Biochemist: A glutamate juts out just past a tight turn, in an arginine-rich patch of our target, a PPOX class F420-dependent oxidoreductase from Micrococcales.

The target reads: MRHELAEKADHEYVSLTTYRRTGEPVATPVWMVRDGDRLLVTTGGASGKVKRLRHTPRVSLAGCDARGRVAPDEVPATAHAVVDASPETRERLDAALKAKYGMKYRLLRLGRRKDAASVALVITDPEH

The starting antibody Fv, numbered sequentially along each chain, reads: VH: QVQLVQSGAEVKKPGASVKVSCKASGYDIIAGPMHWVRQAPGQGLEWMGYIDPDSGTAEYNQKFKDRVTMTRDTSTSTVYMELSSLRSEDTAVYYCARPAVNENGLAYWGQGTLVTVSS VL: DVVMTQSPLSLPVTLGQPASISCRSSQSLLDDDGDTLLHWFQQRPGQSPRRLIYKVSNRASGVPDRFSGSGSGTDFTLKISRVEAEDVGVYYCSQSVEAPRTFGGGTKVEIK

A model of the two together, with the target as the first chain:
């Protein structure tokens, strides 16, 4: 994994940009963790991010604050993202989120509705 | 300061092809899509499609699908639009344009390239 | 394709007076994420288009606050509270919710 991409996991929040079929960017702040040579994100299975990734797997990542504000000197990293619903990836993601975010993640899980399925986004270097 | 600088005006005959360039500065061109929009004399704006400069894949307006090809050269921060089988109706100013980070719509526009198709 | 219809086609205005431009779409521009993807562009004589407003009402950087946008669903309005000489040009609405992206036919603003 390229250094420019790997460093994005050092931020508390990352602005994840996905794209509409028209090319319109959609940026949302997410929690992000490193898992070996890939990055992982938790998101809702019915989210706009998941819908957009079905047709456009290219994403852009920029460190941000909790409101999604990106510093002027932040350099975005381009990446490839796939949706992964497997139990194995979910278990790794859960463990990594607990390690990085601690009680914040535990509180988020307690507030989550039972009918809201979540999936992992697996983020790797861009395809050339 | 994002700048998009396009190649100069072209005069072509019907049946020929034209390749217009758009050189970007002030940002990394692989960070987002580059769109092409044309404007016939005295007419409105018509979206032609976009290229993802990272992957090199493109999404074309179906009107142009069989005649338009978009490419890029990331080493020179340049994207290209090639339109083949030119007709007099293709006479227009051709613009490259892109969105700003975290904003919608086409925020940055090139200066335009006039392509004239005449016999 | 989503058809964008502007009115009026020509809008002569007196300097310092308000101007209002209407844009209607053939379908709702509300997307699955709750955004309405309607944008406004200005093209001054001999210049490239310039983005004025994005997502109905968000003024682009460097655009004077005399420009404002409103509307929802299929009906949208661009307003100029006090027209200045530099506002002469053609104004286009555009949608980016469905491919292909489409533009209105334009409204020519000129000083009478």

Structural biologist: That glutamate is target E24. Every structure and binding effect here is a computational prediction, not a measurement. We compare each candidate with the template, the best design so far.

Biochemist: What about heavy-chain H35→Y and D52→I with light-chain D33→S?

Structural biologist: They are predicted to impair binding severely, leaving no reliable pose. Heavy-chain H35 rests on target G23, while the aspartates form salt bridges, heavy-chain D52 with target R58 and light-chain D33 with target R20 and R52. Losing those charges may contribute.

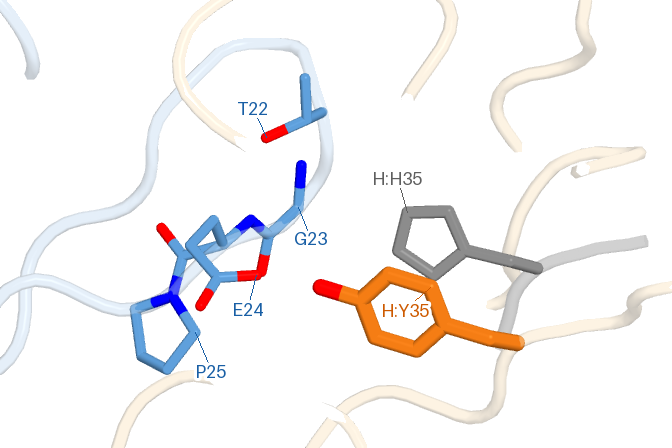
Heavy-chain H35→Y near target T22, G23, E24 and P25, with the old side chain gray, the new orange and the target blue. In every panel, a dashed line is a polar contact in that particular model; some don't hold up in repeat predictions, and the text doesn't count them.

Biochemist: And heavy-chain G32→W, in CDR-H1?

Structural biologist: This is predicted to impair binding. Glycine grazes target Y19 and R58. Tryptophan reaches target P25, but heavy-chain A31 loses its backbone hydrogen bond to target Y19, suggesting that bulk disturbs the loop.

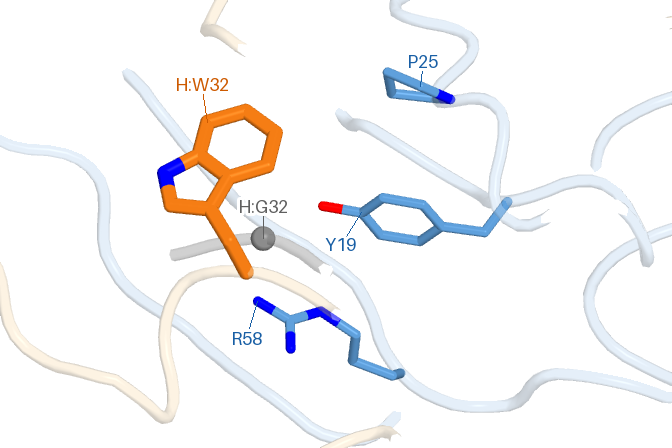
Heavy-chain G32→W with target Y19, P25 and R58.

Biochemist: Heavy-chain Y50→E, P99→V and E103→W together?

Structural biologist: The trio is predicted to impair binding greatly, with no dependable placement. Heavy-chain Y50 covers the target's R21–G23 turn, and glutamate would lack its broad ring. But the other substitutions alter residues beside target P25, so the cause is unresolved.

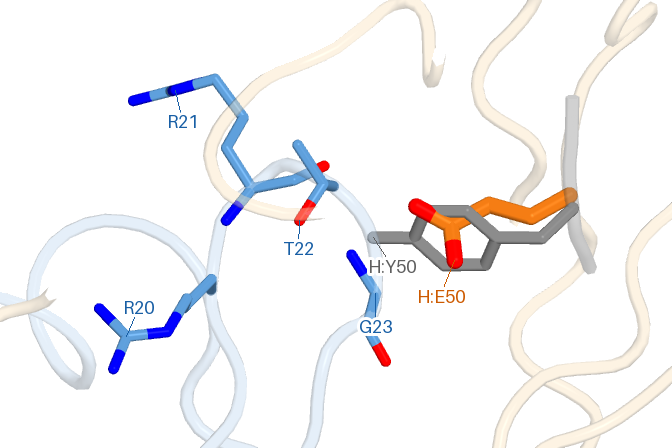
Heavy-chain Y50→E, overlaid on the earlier pose, with target R20 through G23.

Biochemist: Light-chain S96→Q, in CDR-L3?

Structural biologist: Alone, it is predicted to impair binding sharply, and no convincing complex emerges. Serine hydrogen-bonds to target E24, and its backbone to target T22. Glutamine is also polar, but probably too long here.

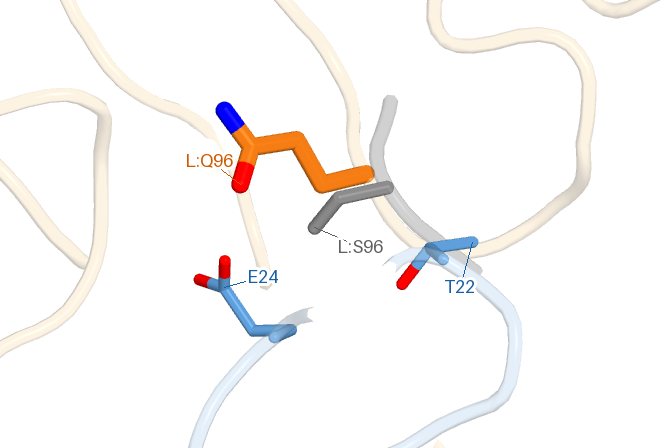
Light-chain S96→Q with target T22 and E24.

Biochemist: How does light-chain R101→L fare?

Structural biologist: It is predicted to impair binding. Arginine pairs with target E24 and hydrogen-bonds to the target T22 backbone. Leucine keeps only the packing against that threonine, and the pose shifts, so the polar contacts seem to position the antibody.

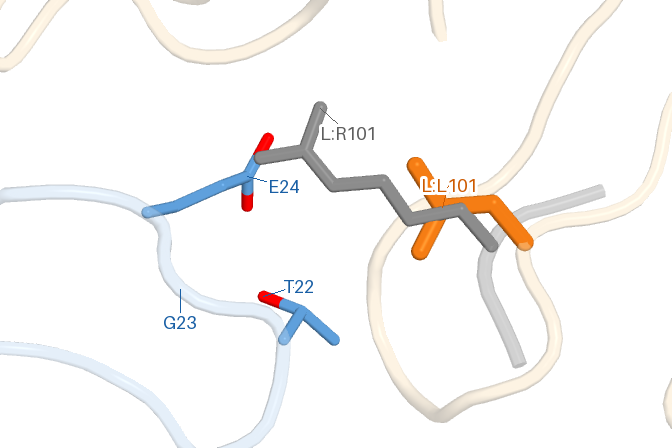
Light-chain R101→L with target T22, G23 and E24.

Biochemist: Heavy-chain P33→Y with light-chain D31→Q?

Structural biologist: The pair is predicted to improve binding and enters the template. Tyrosine keeps proline's contacts with target Y19 and G23 and extends to target R58, whose flat guanidinium suits an aromatic neighbor. Glutamine trades a salt bridge with target R20 for a hydrogen bond. Heavy-chain I30 and D54 also gain contacts with the target's tail, though some others disappear. Neither substitution earns sole credit.

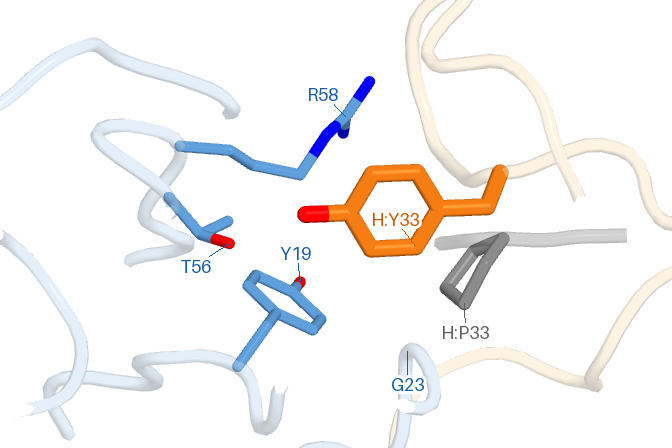
Heavy-chain P33→Y with target Y19, G23, T56 and R58.

Biochemist: Light-chain A99→L, in CDR-L3?

Structural biologist: Leucine is predicted to improve binding, and it carries forward. Alanine hardly reaches target T22, whereas leucine packs against target R21 and T22. Covering their nonpolar portions plausibly outweighs the packing lost nearby.

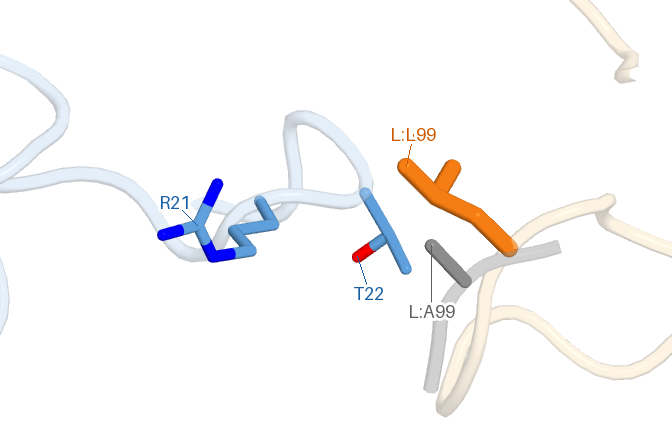
Light-chain A99→L with target R21 and T22.

Biochemist: Heavy-chain I30→W, D54→G and N104→D?

Structural biologist: These are predicted to impair binding substantially. The pose moves, and tryptophan and glycine give up the hold their predecessors have on the target's P126–H128 tail. The new aspartate pairs with target R20, but sets a negative charge beside target E24, where asparagine offers a hydrogen bond.

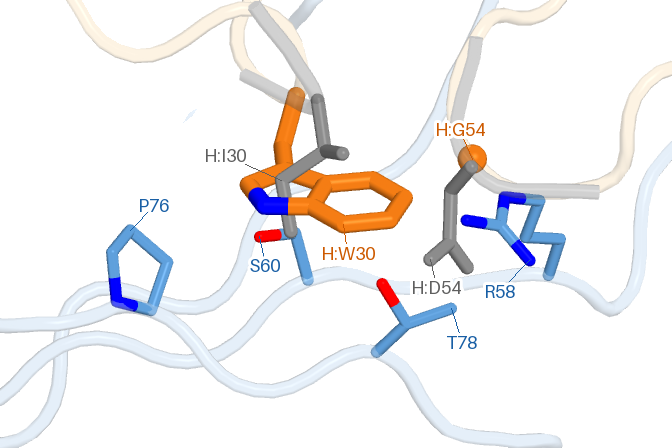
Heavy-chain I30→W and D54→G, with the old binder overlaid on the new pose, near target R58, S60, P76 and T78.

Biochemist: Heavy-chain Y33→D with D54→E?

Structural biologist: This candidate is predicted to impair binding markedly. Aspartate gains a salt bridge with target R58 but abandons the ring's packing. The longer glutamate loses the hydrogen bonds to target H128 and brings its charge near target E127. Evidently the new ion pair cannot compensate.

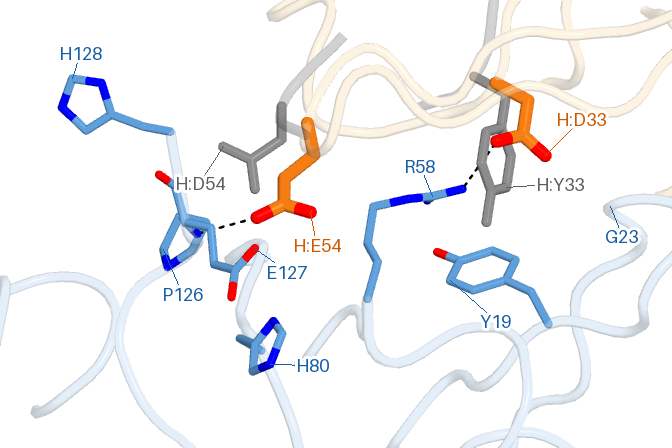
Heavy-chain Y33→D and D54→E with target Y19, G23, R58, H80 and P126 through H128.

Biochemist: And heavy-chain Y33→A?

Structural biologist: That is predicted to impair binding. Alanine leaves target Y19 and G23 and only brushes target R58, while heavy-chain D54 loses packing on the tail. This single substitution supports a real role for the ring.

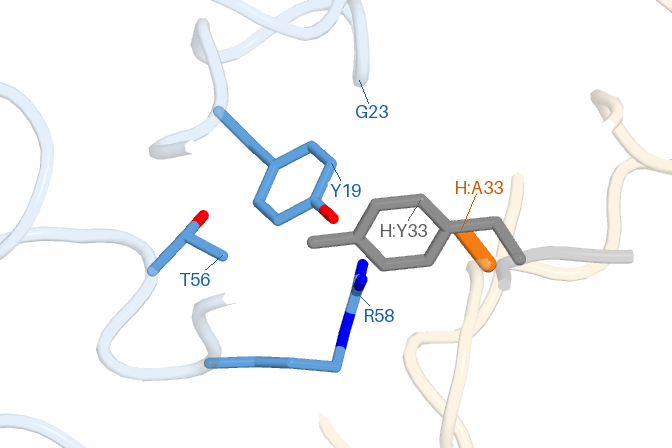
Heavy-chain Y33→A with target Y19, G23, T56 and R58.

Biochemist: Light-chain L37→W, in CDR-L1?

Structural biologist: It is predicted to impair binding considerably. Leucine packs on target E24, and tryptophan adds target R20 and V26. However, the pose shifts and heavy-chain I30 and D54 lose packing on the tail. The rigid ring may pry the partners out of alignment.

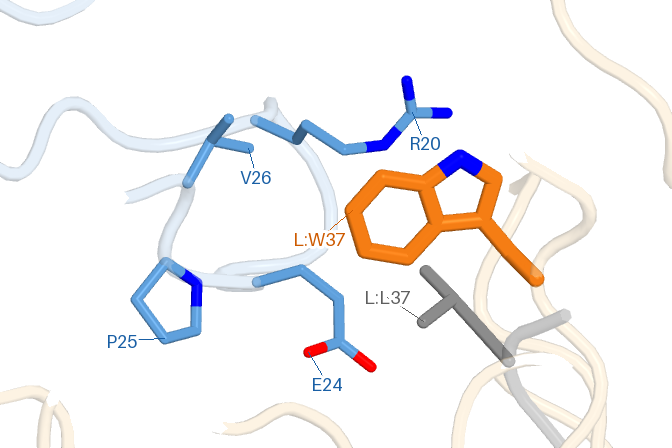
Light-chain L37→W with target R20, E24, P25 and V26.

Biochemist: Heavy-chain I30→F and S55→L with light-chain L37→R?

Structural biologist: Together they are predicted to improve binding, and all join the template. Phenylalanine retains packing on target H128 and a backbone hydrogen bond to target R58, though it leaves target T78 and P126. Where serine skims target E127, leucine finds nonpolar surface on target P57 and H80. Flexible arginine still packs on target E24 and adds a hydrogen bond to the target P25 backbone, despite the like charge of target R20 nearby. Their separate contributions are unknown.

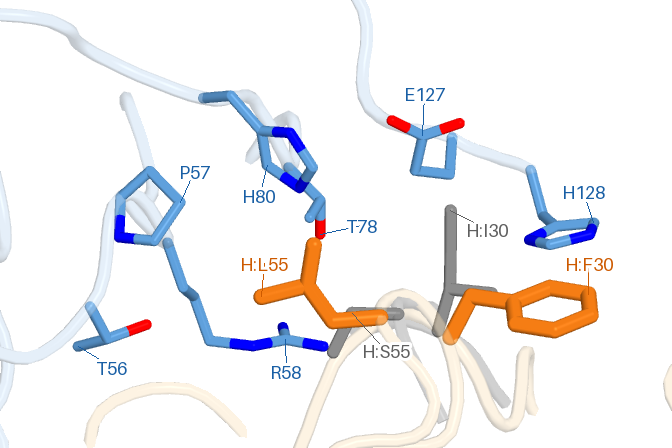
Heavy-chain I30→F and S55→L with target T56 through R58, T78, H80, E127 and H128.

Biochemist: Heavy-chain L55→N with light-chain R101→K?

Structural biologist: The combination is predicted to impair binding. Asparagine surrenders the packing on target P57 and H80. Lysine preserves the salt bridge to target E24 and the hydrogen bond to target T22, but light-chain H39 stops bonding to that glutamate. Either substitution could be responsible.

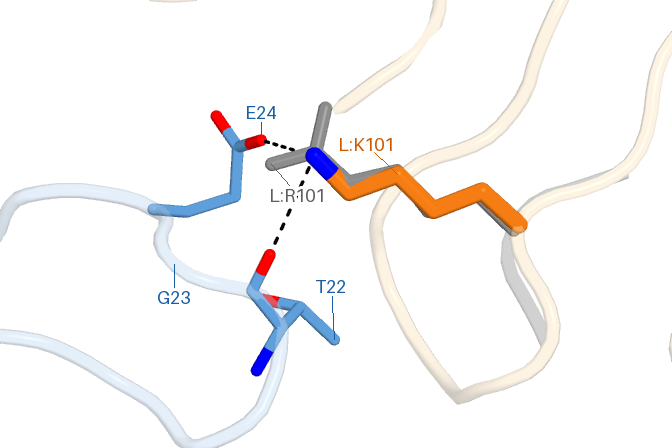
Light-chain R101→K with target T22, G23 and E24.

Biochemist: Heavy-chain A31→M?

Structural biologist: Methionine is predicted to impair binding drastically, yielding no trustworthy pose. The alanine's backbone hydrogen-bonds to target R58, and such a close approach may leave no room for a long side chain.

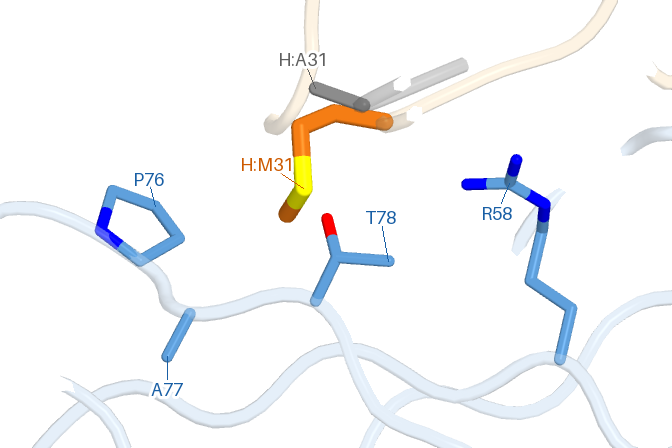
Heavy-chain A31→M, overlaid on the earlier pose, with target R58, P76, A77 and T78.

Biochemist: Light-chain V97→S, L99→Y and R101→T?

Structural biologist: They are predicted to impair binding heavily, and the complex is left uncertain. Valine only grazes target T22, but leucine packs on the turn and arginine pairs with target E24. Threonine cannot supply that charge, a plausible part of the loss.

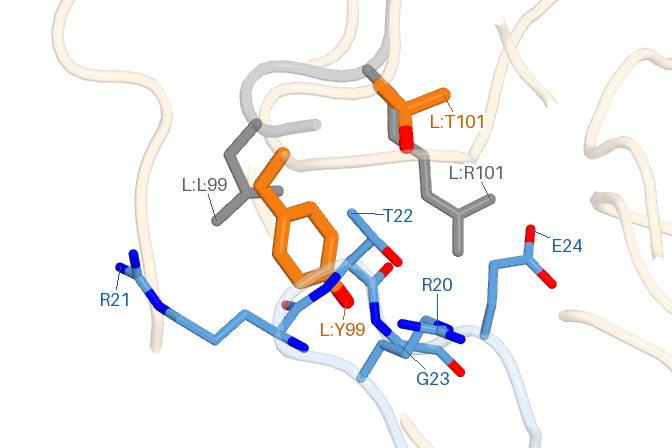
Light-chain L99→Y and R101→T, overlaid on the earlier pose, with target R20 through E24.

Biochemist: Heavy-chain N102→G with light-chain E98→V and R101→K?

Structural biologist: This set is predicted to impair binding strongly, without a credible pose. The asparagine lightly touches target Y19 and its surroundings, and the glutamate target T22, which explains little. Lysine again replaces the arginine at target E24, but never does so alone.

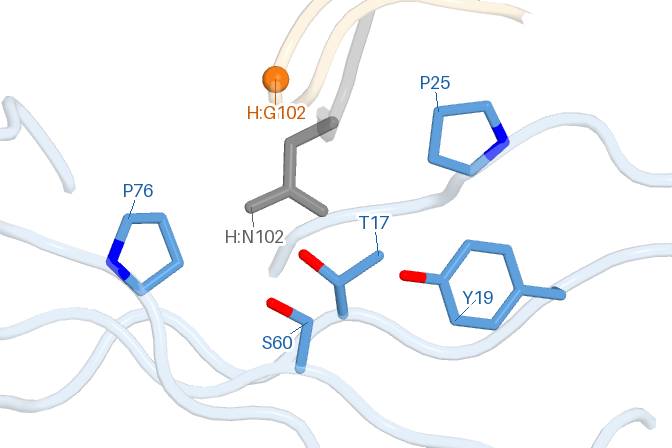
Heavy-chain N102→G, overlaid on the earlier pose, with target T17, Y19, P25, S60 and P76.

Biochemist: Which design comes out best?

Structural biologist: The template carrying heavy-chain I30→F, P33→Y and S55→L with light-chain D31→Q, L37→R and A99→L. It is predicted to improve binding greatly over the start, with a confidently modelled interface.

Its sequences are: VH: QVQLVQSGAEVKKPGASVKVSCKASGYDIFAGYMHWVRQAPGQGLEWMGYIDPDLGTAEYNQKFKDRVTMTRDTSTSTVYMELSSLRSEDTAVYYCARPAVNENGLAYWGQGTLVTVSS VL: DVVMTQSPLSLPVTLGQPASISCRSSQSLLQDDGDTRLHWFQQRPGQSPRRLIYKVSNRASGVPDRFSGSGSGTDFTLKISRVEAEDVGVYYCSQSVELPRTFGGGTKVEIK

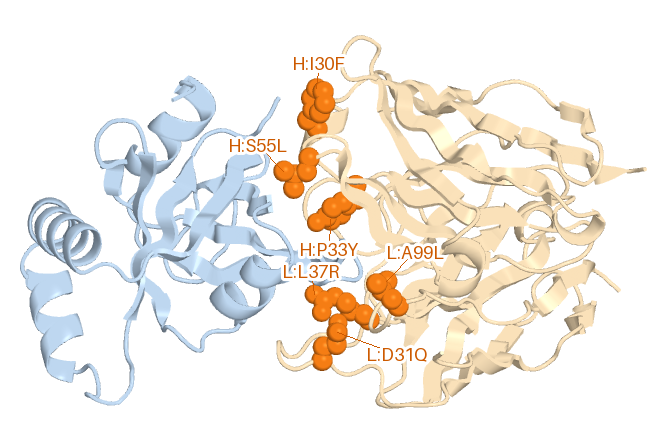
The final complex, with the target pale blue, the binder pale orange and side chains differing from the start as orange spheres.

Biochemist: So what does this target want?

Structural biologist: The predictions favor surrounding target E24 with hydrogen-bond donors and positive charge: small light-chain S96, with light-chain H39 and R101. The neighboring turn takes aromatic and aliphatic cover from heavy-chain Y33 and Y50 and light-chain L99. Target arginines meet acids, R58 with heavy-chain D52 and R20 with light-chain D32 and D33. Short heavy-chain D54 hydrogen-bonds to the tail. Heavy-chain F30 on target H128, heavy-chain L55 on target P57 and H80, and light-chain R37 beside target E24 are favored as a group.

The predictions argue against bulk at heavy-chain A31 and G32, a longer side chain at light-chain S96, tryptophan at light-chain position 37, and stripping away the heavy-chain Y33 ring or the light-chain R101 charge. More tentatively, they discourage placing acids beside target E24 or E127.